A nanobody against a DUF2917 domain-containing protein from Micrococcaceae

The surface this nanobody covers on its target, a DUF2917 domain-containing protein from Micrococcaceae, is made mostly of β-strands and adjoining loops. It presents a tryptophan, a methionine and several aliphatic side chains, along with charged and polar residues.

Target sequence: MFTRQIHPGSARKPARPEPVPNWCTLSKADQIEIQQQGKTIATGRVDILALDGSMLWIHRDTGNGRALFLRSDGVTVYRRPKTGATT

Starting nanobody: EVQLVESGGGLVQPGGSLRLSCTASGMTSDDYLMGWYRQAPGNQRELAATILDSSTIYYADSVKGRFTISRDKNTVYLQMNSLKPEDTAVYYCHLYDLYDGIIRAPYWGQGTQVTVSS

In silico complex, binder last:
């Protein structure tokens, strides 16, 4: 039976996406959201990234060119679920 | 092999100005970022400014409004105005070679000392 509200560990709790801890795991097709101090400061598609995870350029969703974000800037990157989340 | 030749630097008073330049050679493509990192004593190297083209430019918050990066093909310039003692650092020209949107290993110049002291 499935009548258990069982959650040992509760690892899948957050309704929000988990932060990307290592930016070098991103891909050019990834849609991302950049937050600083809990505020979304940009959204877009990964355009250029450094293999050492130190920097990331995006094409802004607004279409106003590229923006650069550094790991050292204290921003947090979240992958946005793609429409085909089953992919 | 990519080579970076830097010039500029020196000792200036607070409020003064300096202009750095860096010329790159040996690139296998036209697709690369150039710019400047800096490293103050006791600190980690930090990106001060970088440029791909006139619409793709980055400045660190600590230099924004005082430094201007510009580029003419394979030469990058950093105009540093209103210099402060905290700008004292070794400034390294860098080049990030791009391949299909991926930055490969960075290339570095030898570094040039900028000292702001009264």
């Amino acid at each position: 039976m499935f009548t258990r509200q069982i959650h040992p560990g509760s690892a899948r709790k957050p309704a929000r996406p988990e932060p990307v801890p290592n930016w070098c795991t991103l891909s050019k097709a990834d849609q991302i959201e950049i937050q600083q101090q809990g505020k979304t400061i940009a959204t877009g598609r990964v355009d250029i990234l450094a293999l050492d995870g130190s920097m990331l350029w995006i094409h802004r969703d607004t279409g106003n060119g590229r923006a650069l974000f550094l790991r050292s800037d204290g921003v947090t990157v979240y992958r946005r679920p793609k429409t085909g989340a089953t992919t | 092999e990519v080579q970076l030749v830097e010039s500029g630097g020196g000792l200036v008073q607070p409020g003064g100005s300096l202009r750095l330049s860096c010329t790159a050679s040996g690139m296998t493509s036209d697709d690369y970022l150039m710019g400047w990192y800096r490293q103050a004593p006791g600190n980690q190297r930090e990106l001060a400014a970088t440029i791909l083209d006139s619409s793709t430019i980055y400045y660190a918050d600590s230099v924004k409004g005082r430094f201007t990066i510009s580029r003419d093909k394979n030469t990058v310039y950093l105009q540093m105005n209103s210099l402060k003692p905290e700008d004292t650092a070794v400034y390294y020209c860098h080049l990030y070679d791009l391949y299909d949107g991926i930055i490969r290993a960075p290339y570095w110049g030898q570094g040039t000392q900028v000292t702001v002291s009264s």

All structures and outcomes here are computed rather than measured. Numbering runs sequentially along each chain, without an antibody scheme, and mutations always belong to the binder.

In the starting model, the binder's CDR3 loop forms backbone hydrogen bonds with target L49, while CDR1 and CDR2 gather around target W57.

1. Versus the starting design, the T50L, Y58H, D100E variant is predicted to bind about equally well. Binder L50 keeps the contact with target W57 and reaches M55, while the smaller H58 loses target L70. Position 100 hardly engages the target with either acid. Gain and loss may cancel, and the starting design is retained.

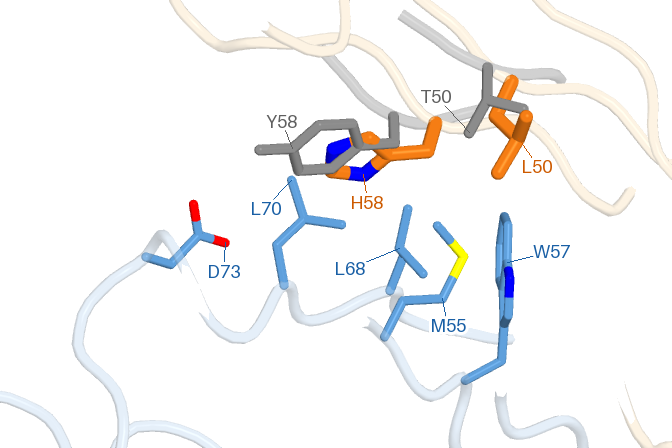
Y58H and T50L near target M55, W57, L68 and L70, with old side chains gray, new ones orange and target residues blue. Here and below, any dashes link polar atoms that lie close in one sampled model; a bond that most other predictions lack is treated as absent in the text.

2. The next variant carries Y58L, Y96I and G101Y. It is predicted to bind more weakly than the starting design, and no reliable complex emerges. It removes aromatic rings that lie against target W57, L68 and L70 (binder Y58) and target M55 (binder Y96), but their loss cannot be separated from that of the glycine.

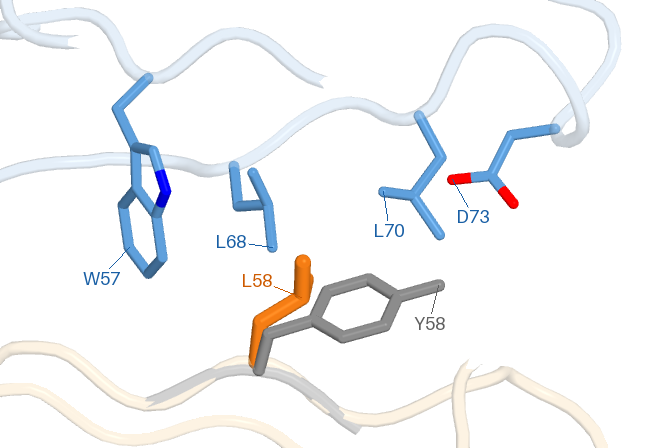
Y58L, overlaid on the earlier pose, with target W57, L68 and L70.

3. With L33H, Y58L and L98M, computed affinity declines relative to the start. The original leucines touch target W57 and I48, respectively, whereas the variant's placement is uncertain. Y58L has now appeared in two weaker variants, which suggests, without proving, that a ring suits this position.

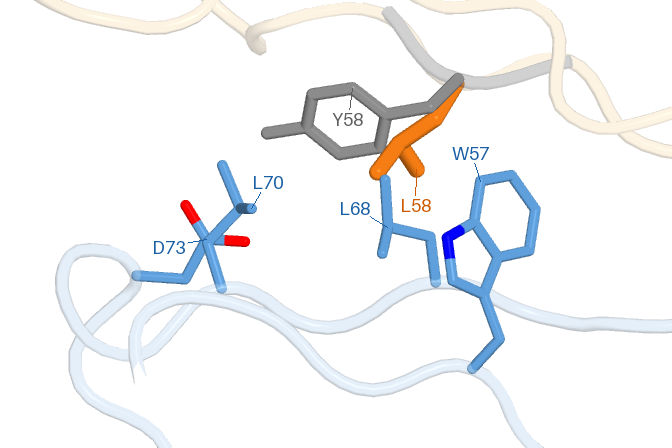
Y58L, superimposed on the earlier pose, beside target W57, L68, L70 and D73.

4. Versus the start, L33V, I102E and R104K together are predicted to worsen binding. The model gives no dependable arrangement. Binder I102 normally rests on target L49 and L51, where a glutamate would plausibly pay to shed water without finding a compensating charge.

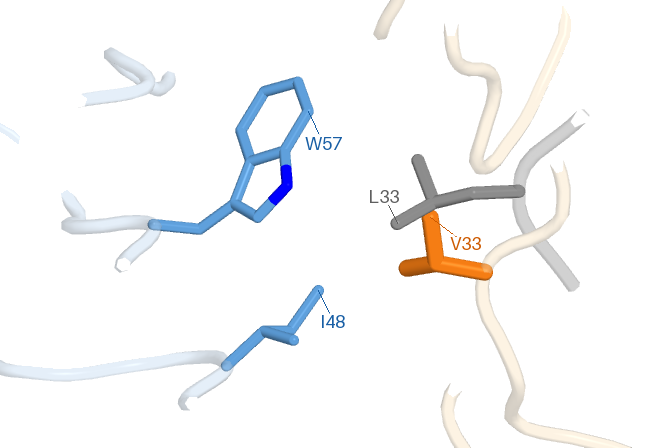
L33V with target I48 and W57.

5. T56S, G101S and I103M are evaluated together. This binder is predicted to bind far more strongly than the start and becomes the best design so far. Binder S101 keeps glycine's backbone bond to target L49 and adds hydrogen bonds to target K28 and the D47 backbone. Binder M103 covers target I48, L49, A50 and M55 as isoleucine does, adding a backbone bond to L51. In CDR2, S56 gives up packing on target W57 and hydrogen-bonds to R66, which binder L52 and S55 also now engage. Small hydroxyl groups and a flexible methionine may let both loops seat more closely, although no single mutation can take the credit.

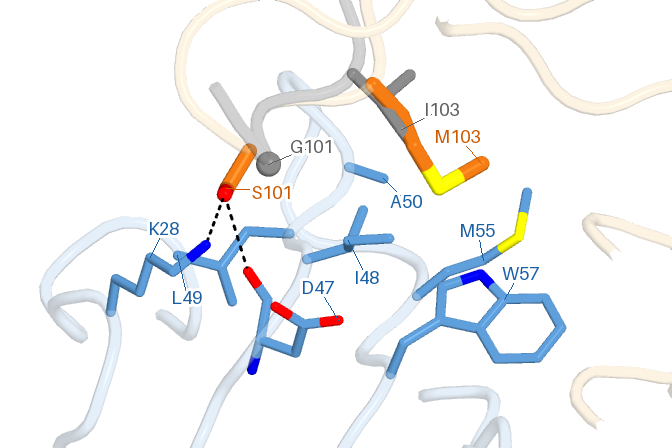
I103M and G101S with target K28, D47, I48, L49, A50 and M55.

6. The modelled affinity of the Y96L, S101G variant falls far below that of the best design so far, and its position on the target is unresolved. Glycine lacks the hydroxyl that serine offers to target K28 and D47, a plausible cost, though the tyrosine against target M55 disappears too.

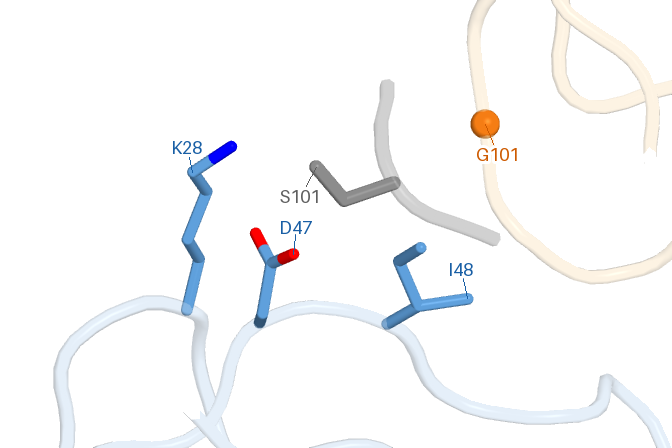
S101G, overlaid on the earlier pose, with target K28, D47 and I48.

7. Versus the best design so far, S101Y with M103R is predicted to bind far worse. No trustworthy complex is available to inspect. Arginine would bring charge to the nonpolar patch around target I48, A50 and M55, and tyrosine is unlikely to reproduce serine's short-range hydrogen bonds.

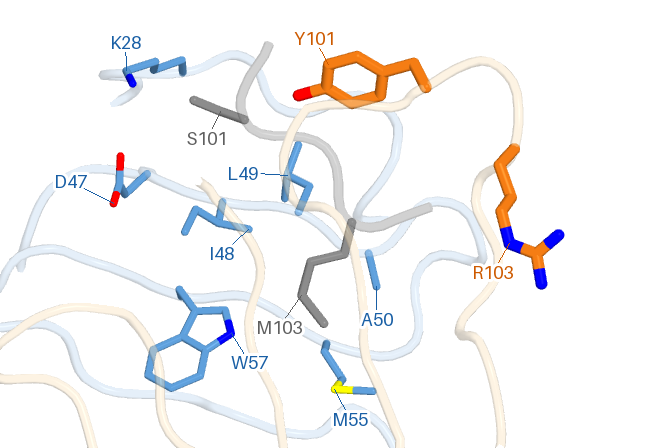
M103R and S101Y, placed on the earlier pose, with target K28, D47, I48, A50 and M55.

8. Another variant combines D53G, L98M and I102Y. It is expected to bind far more weakly than the best design so far. The new CDR3 side chains keep the same partners, target I48, L49 and L51. The visible losses lie in CDR2: the D53 salt bridge to target R66 vanishes, as do the hydrogen bonds from binder S55 and S56 to that arginine. A loosened CDR2 may therefore contribute.

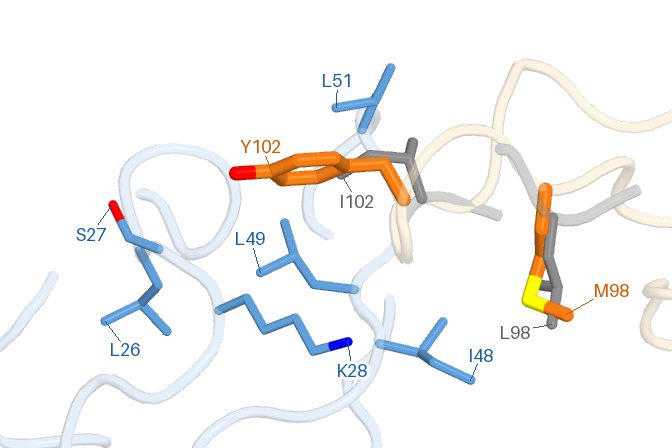
I102Y and L98M with target K28, I48, L49 and L51.

9. For L33Y, S55N and R104Y, predicted affinity drops steeply relative to the best design so far. Beforehand, binder L33 and R104 only graze the target, and S55 bonds to target R66 through its backbone. The variant cannot be placed reliably, and these contacts do not explain the drop.

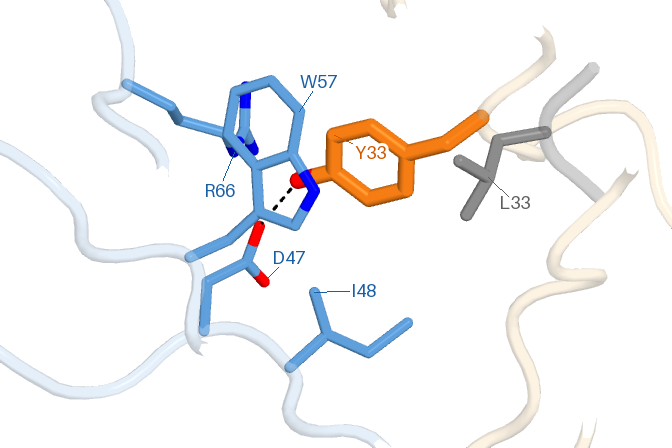
L33Y with target D47, I48, W57 and R66.

10. Versus the best design so far, the L52S, S101D, I102V variant is predicted to bind far worse, with no settled binding geometry. It shortens the side chains lying against target R66 (binder 52) and target L49 and L51 (binder 102). Aspartate at binder 101 might attract target K28, but cannot donate a hydrogen bond as serine's hydroxyl can.

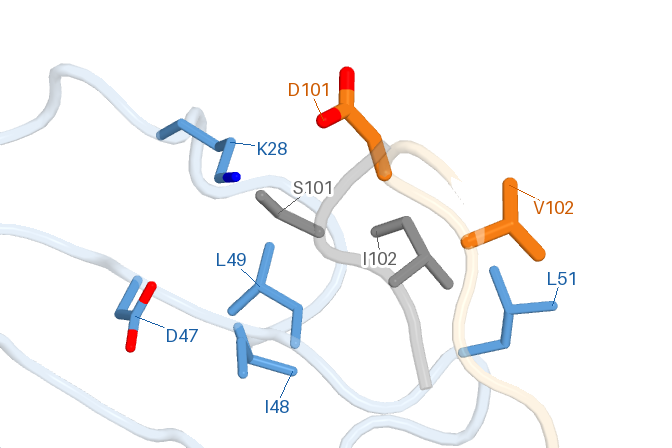
S101D and I102V with target K28, D47, L49 and L51.

11. L52Y is paired with M103I. This binder is predicted to bind far more weakly than the best design so far. Binder Y52 keeps target R66 and reaches I48, while I103 retains methionine's packing partners but loses the backbone bond to target L51. The β-branched isoleucine may fit less well, though such modest contact changes hardly account for so large a decline.

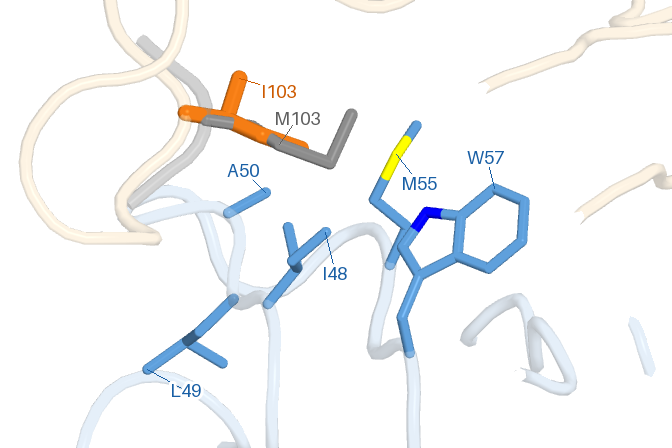
M103I with target I48, L49, A50 and M55.

12. With S56Y, Y58G and I102L, computed affinity declines sharply from the best design so far. Binder Y56 spreads across target D47, I48, W57 and R66, and L102 keeps isoleucine's partners. However, G58 gives up the packing on target L68 and L70, and binder L52, D53 and S55 lose their interactions with target R66. The new contacts apparently cannot repay these losses.

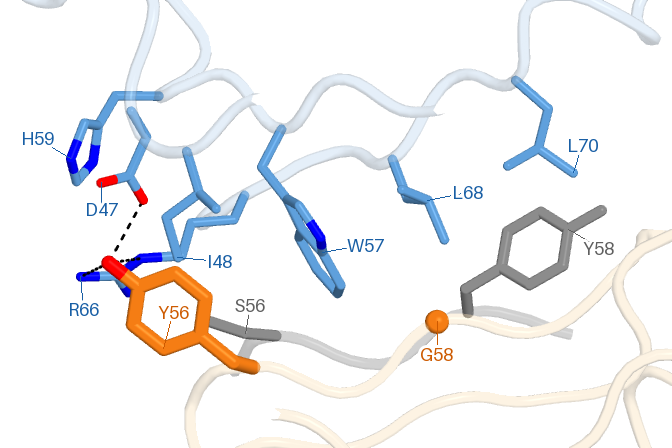
S56Y and Y58G with target D47, I48, W57, R66, L68 and L70.

13. Versus the best design so far, L52I with S55D is predicted to bind better, and both mutations are carried forward. Binder I52 touches target W57 as well as R66, and binder L33 settles against the same tryptophan. Binder D55 preserves the backbone bond to target R66. Fuller packing around the indole and a negative charge near the arginine are both plausible contributors.

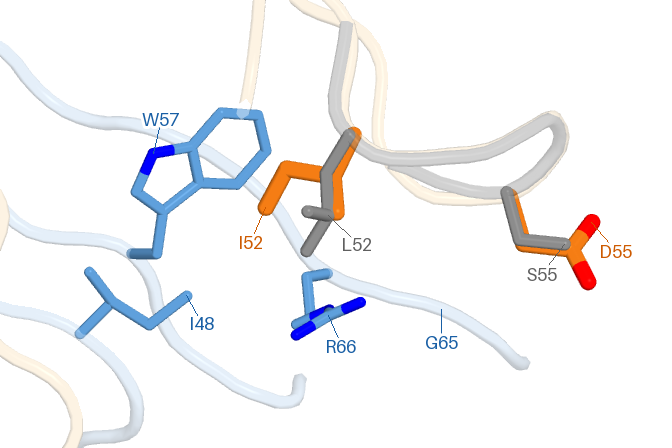
L52I and S55D with target W57, G65 and R66.

14. S56G, L98N and S101F come next. This binder is predicted to bind more weakly than the best design so far. Binder F101 finds room against target S27, K28, V46 and L49, N98 still touches target I48, and binder D100 gains a salt bridge to target K28. Yet the serines' hydrogen bonds to target K28 and R66 are gone, and binder Y58 loses target L70 and D73, which may outweigh the gains.

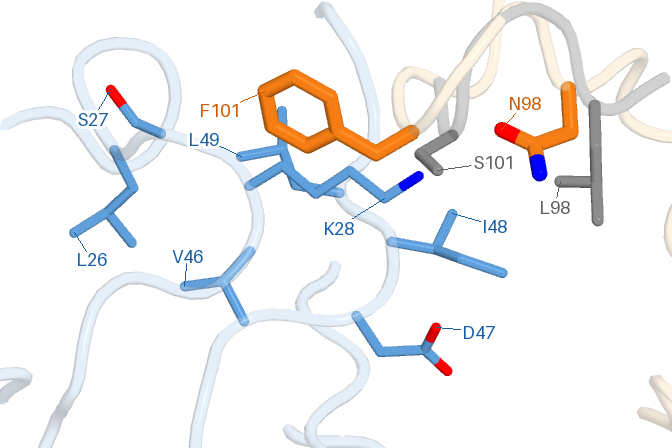
S101F and L98N with target S27, K28, V46, I48 and L49.

15. The modelled affinity of the L33Y, Y96Q, L98I variant improves over the best design so far, and all three mutations are kept. Binder Y33 adds a hydrogen bond to its packing on target W57, I98 stays on target I48, and Q96 lets go of target M55. CDR2 also adjusts: D55 shifts from target R66 to R60 and N64, S56 bonds to the target R66 backbone, and binder D53 loses its salt bridge, which is evidently dispensable here. Tyrosine's ring and hydroxyl seem well matched to the indole, but L33Y also occurs in variant 9, so any benefit probably depends on the accompanying residues.

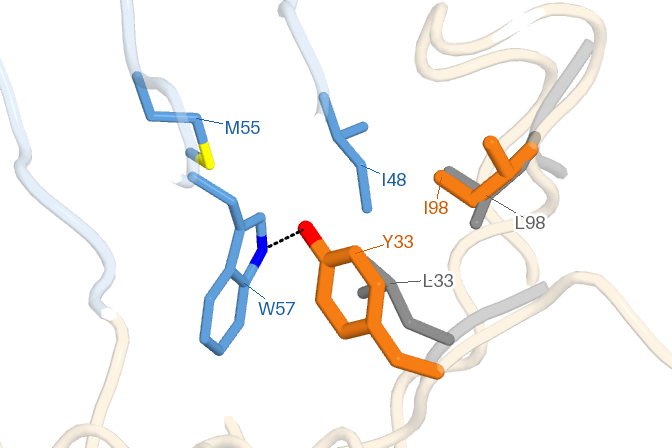
L33Y and L98I with target I48, M55 and W57.

16. Versus the best design so far, the T50E, I102M, M103Y variant is predicted to bind far worse. Binder M102 loses target L49 while keeping L51, and E50 and Y103 retain their predecessors' partners, so the contacts explain little. A carboxylate against target W57, or a rigid ring replacing methionine, may be costly even when contact persists.

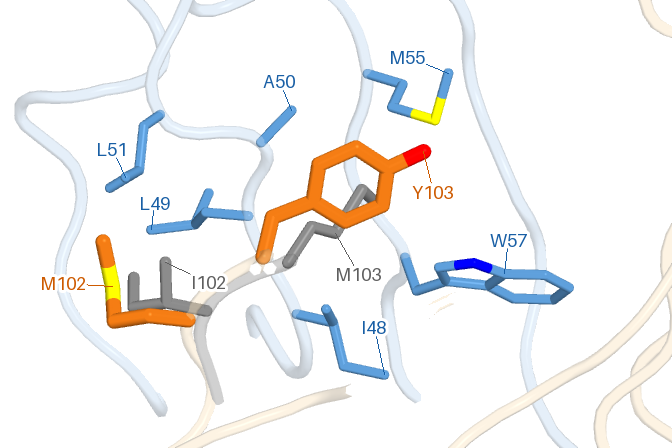
M103Y and I102M with target I48, L49, A50, L51 and M55.

17. Y33R is evaluated with S101A. This binder is expected to bind far more weakly than the best design so far, and its docking is uncertain. Arginine replaces the aromatic partner of target W57 with a flexible, charged chain, while alanine removes the hydroxyl near the target D47 backbone. Either could be responsible.

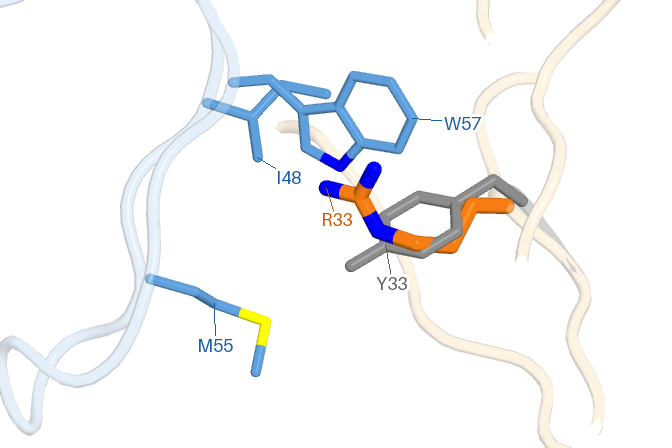
Y33R, overlaid on the earlier pose, with target I48, M55 and W57.

18. With Y33H and T50S, predicted affinity falls far below the best design so far. Both smaller side chains merely brush target W57, and the hydrogen bond from binder Y33 is lost. Binder D53 and D55 return to target R66, with D55 leaving target R60 and N64. Poorer coverage of the tryptophan is a likely explanation.

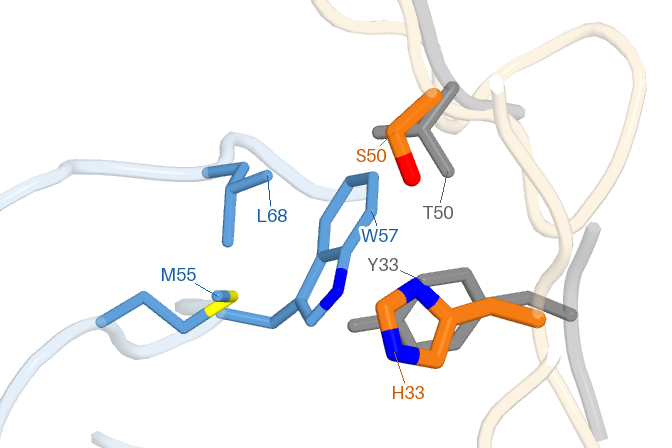
Y33H and T50S with target M55, W57 and L68.

19. Versus the best design so far, I57V with R104S is predicted to bind about equally well, and neither mutation is adopted. Binder position 57 only skims target W57 and R66 in either form, and S104 loses a marginal touch on target L51. These peripheral positions appear tolerant, even though binder S101 also loses its bond to the target D47 backbone.

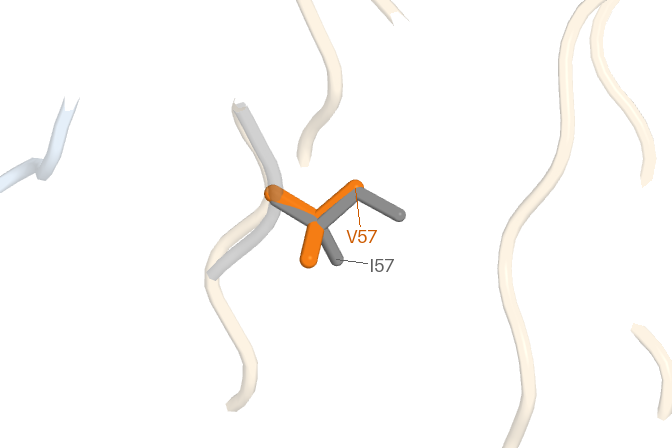
I57V, with no target residue close enough to be drawn.

The best design overall is variant 15, predicted to bind far better than the start. It carries L33Y, L52I, S55D, T56S, Y96Q, L98I, G101S and I103M.

Final nanobody: EVQLVESGGGLVQPGGSLRLSCTASGMTSDDYYMGWYRQAPGNQRELAATIIDSDSIYYADSVKGRFTISRDKNTVYLQMNSLKPEDTAVYYCHLQDIYDSIMRAPYWGQGTQVTVSS

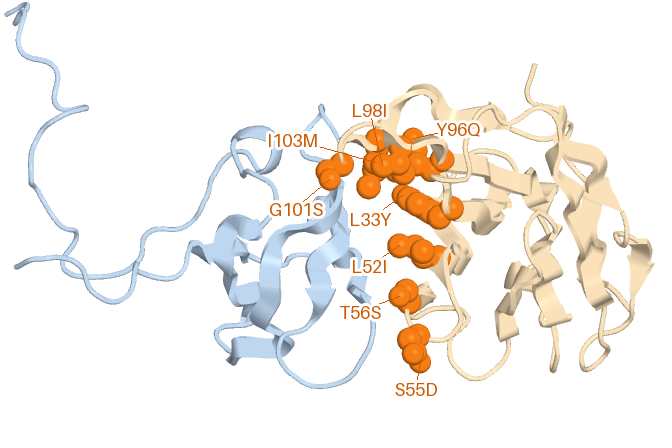
The final complex, with the target pale blue, the binder pale orange and side chains that differ from the start as orange spheres.

The predictions favor a binder that engages two parts of this surface together. Along target I48 to L51, CDR3 pairs its backbone with L49 and supplies nonpolar side chains: isoleucines at binder 98 and 102, and a flexible methionine at 103 that also reaches target M55. At binder 101 they favor serine, a small hydrogen-bonding residue beside target K28 and D47.

Around target W57, they favor close coverage by binder Y33, T50 and I52. A small polar residue at binder 56 engages target R66, binder D55 lies by target R60 and N64, and an aromatic ring at binder 58 covers target L68 and L70, where tyrosine also bonds to D73. The binder's framework L47 adds packing on target L70.

Because every variant carries several mutations, the cautions are inferences. The predictions argue against placing charge on the nonpolar patches, shrinking the side chains around target W57, removing the ring at binder 58, or replacing the serines at binder 56 and 101. They favor added bulk only where the existing packing and hydrogen bonds are largely kept or replaced.